# Nanobody variants against a Eubacteriales NUDIX domain-containing protein

The target is a NUDIX domain-containing protein from Eubacteriales.

Target sequence: MNRHFTVSIYVVNNNRVLLHKHKKAQILLPVGGHIELNELPEETAKREALEETGIEIELYDIDSLKDKNIDNEREKVLINPIHTIWGEIEKGHEHIDFVFYATSMTDELRPQEDESLNLRWYSEKELKEIKDHLLKDVYYMAQEAIELCRCKKK

Starting nanobody, numbered sequentially: QVQLVESGGGLVQAGGSLRLSCAASGFTGPITATHWYRQAPGKEREWVAAIISVEDSTHYADSVKGRFTISRDNAKNTVYLQMNSLKPEDTAVYYCNVFVIRTIRGAVDYWGQGTQVTVSA

Every structure and outcome here is a computed prediction, and no binding has been measured.

## CDR3 against the target's strands

Predicted binding change for R102K: a decrease. The binder's R102 packs against target I89 and hydrogen-bonds to its backbone, whereas lysine keeps only the packing. Elsewhere, binder A33 replaces I52 against target A25, and binder N97 and D109 lose their bonds to target K24. Positive charge alone seems insufficient here, so the starting design remains the incumbent.

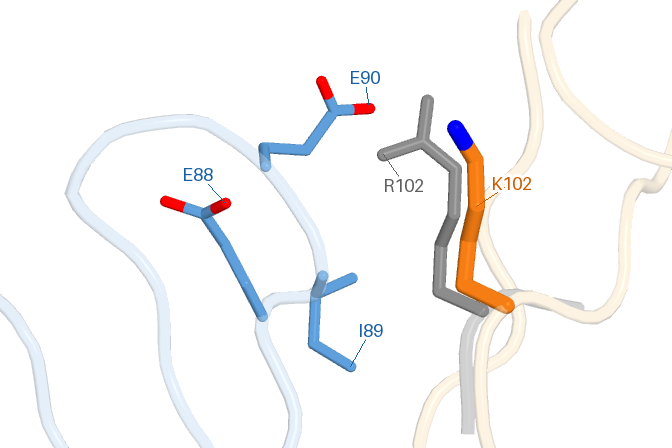
R102K beside target E88, I89 and E90, with the old side chain gray, the new one orange and target residues blue. In every panel, a dashed line is a polar contact in that particular model; the text follows the consensus of the predictions, so the two can differ.

Next is R105T, and the predicted call is much weaker binding. The binder's R105 lies against target T6, G32 and D97, and hydrogen-bonds to S8 and the backbone of P30 and G32. With threonine, the model cannot place the binder reliably. A short side chain probably cannot reach this network.

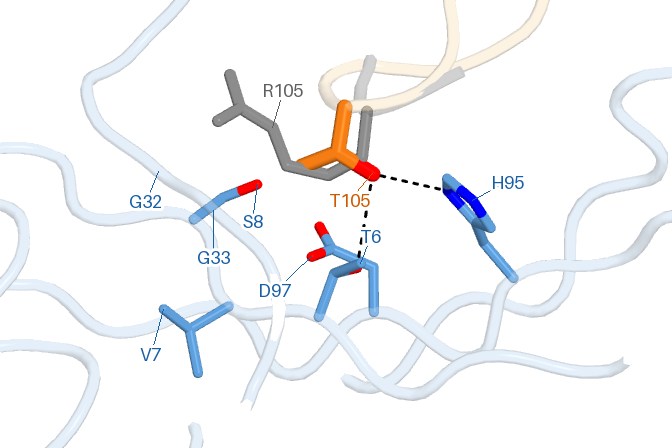
R105T with target T6, V7, S8, G32, G33, H95 and D97.

## CDR2 and CDR1 around target A25

Swap in I52M and the nanobody is predicted to be a stronger binder. Isoleucine in CDR2 rests on target A25 and Q26, and methionine keeps both while adding K24. Its longer, flexible side chain plausibly follows this stretch more closely. The I52M variant becomes the incumbent.

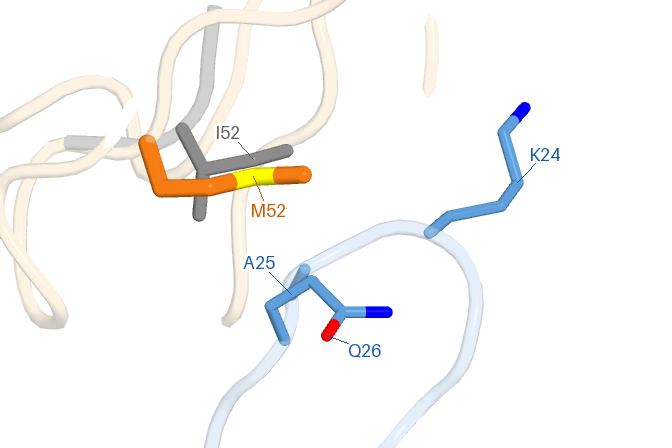
I52M with target K24, A25 and Q26.

Grafting T32L onto the incumbent loosens its predicted grip. The binder's T32, in CDR1, only grazes target A25. Leucine packs against that alanine, but binder I101 loses its own contact there. The new side chain may be competing with CDR3 for a small surface, and T32 stays.

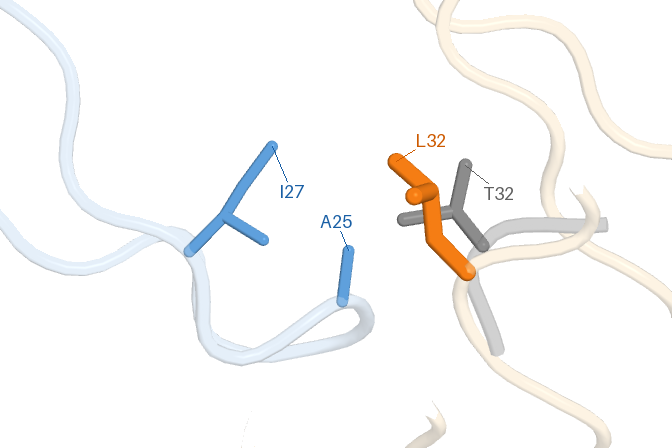
T32L with target A25 and I27.

## CDR3 at the binding site

Predicted binding change for R105Y: a large decrease. The arginine's bonds to target S8, P30 and G32 give way to a complex with no dependable pose. Tyrosine is large and can donate a hydrogen bond, but its rigid, neutral ring is probably a poor substitute for a flexible chain ending in a guanidinium group.

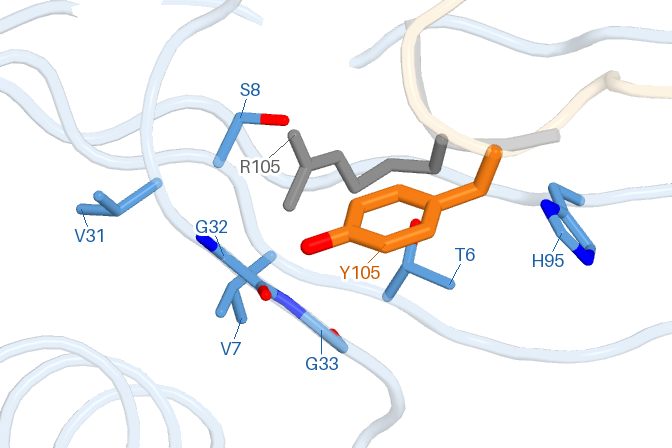
R105Y, laid onto the earlier design's pose, with target T6, V7, S8, V31, G32, G33 and H95.

For I101M, the predicted call is essentially unchanged binding. Isoleucine touches target A25 and I27; methionine keeps I27, leaves A25 and reaches H22 and L29. Binder R105 also gains a hydrogen bond to the backbone of target V7. The exchange looks roughly even, and the incumbent keeps I101.

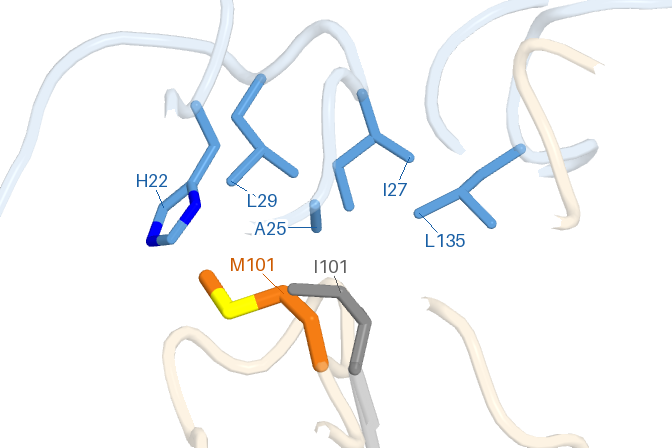
I101M with target H22, A25, I27, L29 and L135.

## The target's K24–Q26 stretch

Swap in M52S and the modelled binder ends up weaker. Methionine spans target K24, A25 and Q26, while serine touches only Q26, to which it hydrogen-bonds. Binder T32 gains a bond to the backbone of target A25, and binder A33 and E55 pack on target Q26 and K21, respectively. However, binder I101 leaves target A25, and binder V108 leaves target E90. The new contacts apparently do not make up for the lost packing.

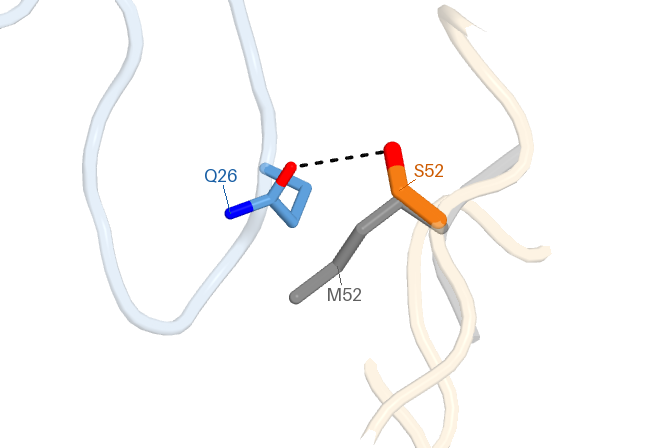
M52S with target Q26, the old binder laid onto the new pose.

Grafting D109Q onto the incumbent weakens its computed hold. The binder's D109 forms a salt bridge with target K24, which glutamine reduces to a neutral hydrogen bond. This suggests that the lysine prefers a negatively charged partner.

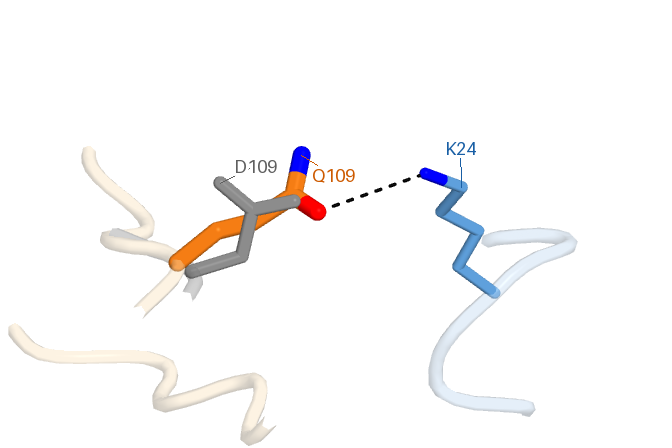
D109Q with target K24.

## Along the CDR3 loop

Predicted binding change for T103H: a decrease. Threonine sits on the target strand at G87 and I89. Histidine instead contacts target I85 and the helix residue D137, hydrogen-bonding to the latter. The compact fit against the strand seems to be worth more than the new bond.

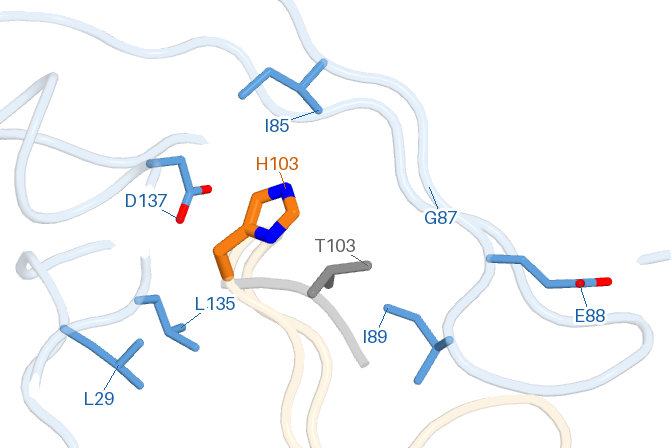
T103H with target L29, I85, G87, E88, I89, L135 and D137.

With R105L, the predicted call is sharply reduced binding. Arginine both packs and hydrogen-bonds around target G32, whereas the leucine variant has no trustworthy placement. Leucine offers a hydrocarbon surface but no side-chain donors, so packing alone is unlikely to satisfy this site.

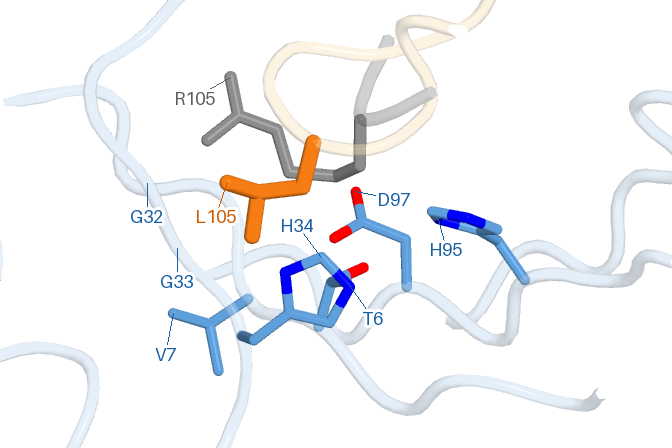
R105L with target T6, V7, G32, G33, H34, H95 and D97.

Swap in D109S and the nanobody is expected to be a far weaker binder. The salt bridge to target K24 disappears, and serine finds no lasting contact of its own. Binder R102 also stops packing on target I89. The predictions at position 109 thus follow the quality of the link to K24: salt bridge first, neutral hydrogen bond next, no contact last.

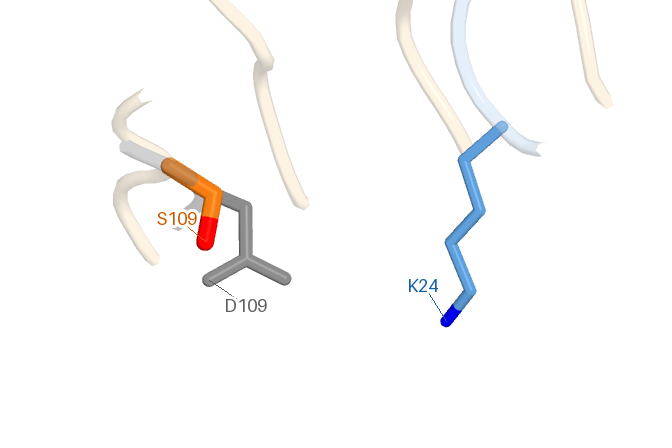
D109S with target K24.

Grafting V108T onto the incumbent greatly loosens its predicted grip. Valine packs against target I89 and E90, but with threonine the binder's position becomes uncertain. The two side chains have nearly the same shape, so the likely cost is a hydroxyl where a methyl group suits the contact. Without a reliable structure, that explanation is tentative.

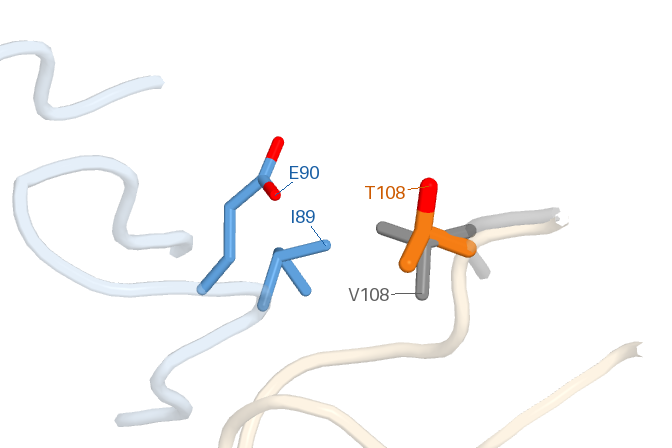
V108T, laid onto the earlier design's pose, with target I89 and E90.

Predicted binding change for G106F: a steep decrease. The binder's glycine only brushes target I89 and H95, and the phenylalanine variant yields no credible docking arrangement. The ring may not fit, or the loop may need glycine's backbone freedom to position neighbouring R105. Light contact need not mean spare room.

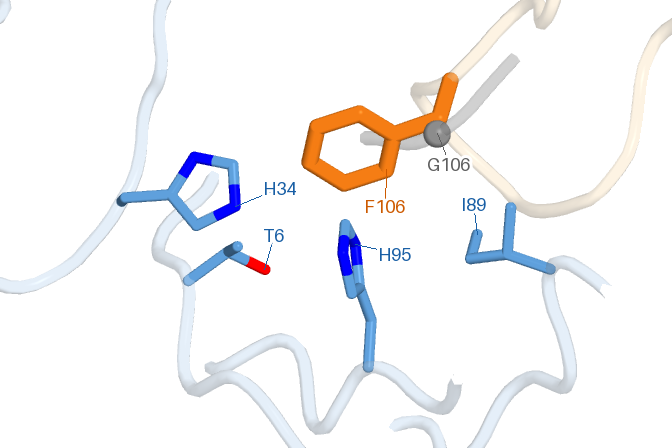
G106F with target T6, H34, I89 and H95.

On R105V, the predicted call is much poorer binding. Valine has no side-chain donors to replace arginine's bonds to target S8, P30 and G32, and the model settles on no convincing pose. Threonine, tyrosine, leucine and valine all fare badly here, which points to arginine's combination of reach, charge and hydrogen bonding.

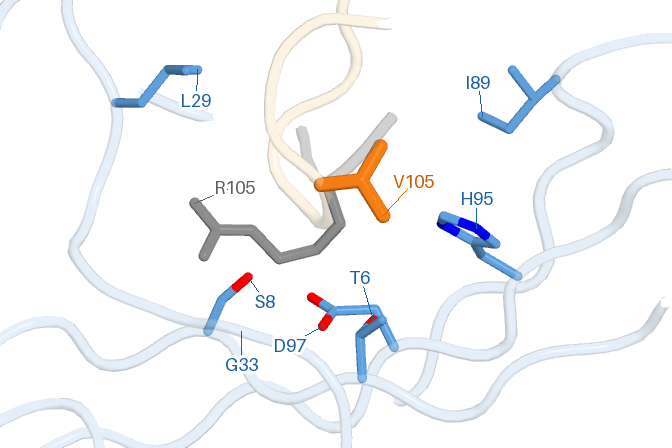
R105V with target T6, S8, L29, G33, I89, H95 and D97.

## Binder side chains facing the K24–A25 loop

Swap in F99N and the predicted binder is considerably weaker. The phenylalanine in CDR3 covers target H22, K24 and A25, while asparagine retains only K24. Binder M52 also loses its contact with target A25. The broad ring probably both covers this loop and supports the packing around it.

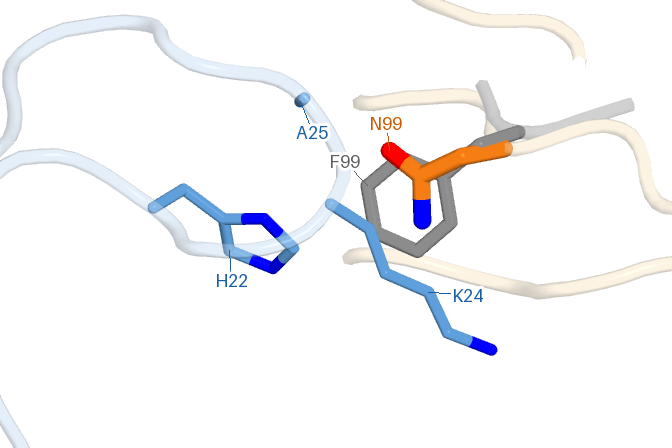
F99N with target H22, K24 and A25.

Grafting T32N onto the incumbent improves its predicted grip. Like threonine, asparagine makes only glancing contact with target A25, so the contacts do not explain the gain. The mutation is kept, and this variant becomes the incumbent.

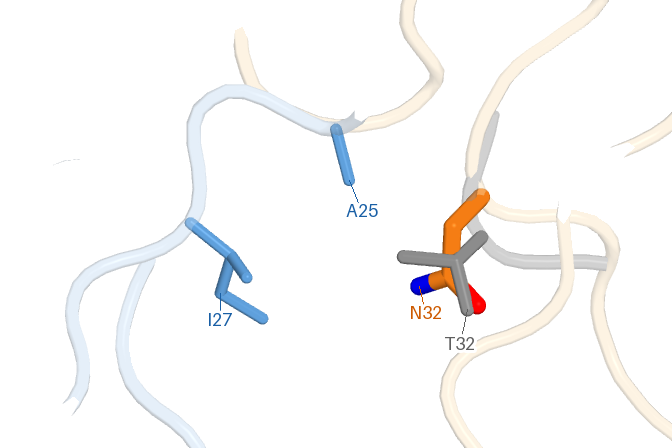
T32N with target A25 and I27.

## What this target wants from a binder

The best design overall carries I52M and T32N. It is predicted to bind far better than the starting nanobody, with moderate confidence in the modelled interface.

Final sequence: QVQLVESGGGLVQAGGSLRLSCAASGFTGPINATHWYRQAPGKEREWVAAIMSVEDSTHYADSVKGRFTISRDNAKNTVYLQMNSLKPEDTAVYYCNVFVIRTIRGAVDYWGQGTQVTVSA

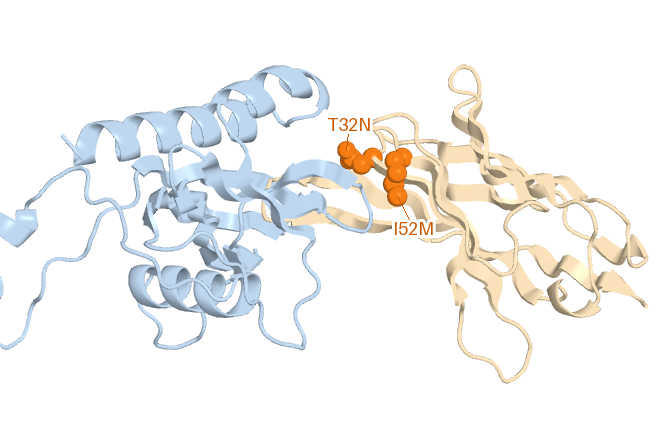
The whole final complex, with the target pale blue, the binder pale orange and side chains that differ from the start as orange spheres.

Against the target's strands, the predictions favor arginine at binder position 105, bonding to target S8 and the backbone of P30 and G32. Around it they favor glycine at 106, nonpolar valine at 108 on target I89 and E90, compact threonine at 103, and arginine at 102 for the backbone of target I89.

Around target K24 and A25, they favor a negative charge at binder position 109, an aromatic ring at 99 and a long, flexible hydrophobic side chain at 52. Position 101 accepts isoleucine or methionine, and position 32 does best with asparagine, for reasons that remain unclear. Binder H35 and N97 also hydrogen-bond to target K24, while binder V54 and I104 add packing, though none of these is tested by mutation.

The predictions argue most strongly against replacing R105, adding bulk at 106, putting polar residues at 99 or 108, and losing the link to target K24. They also caution against judging a mutation by its new contacts alone: leucine at 32, serine at 52 and histidine at 103 each gain an interaction, yet each lowers predicted binding.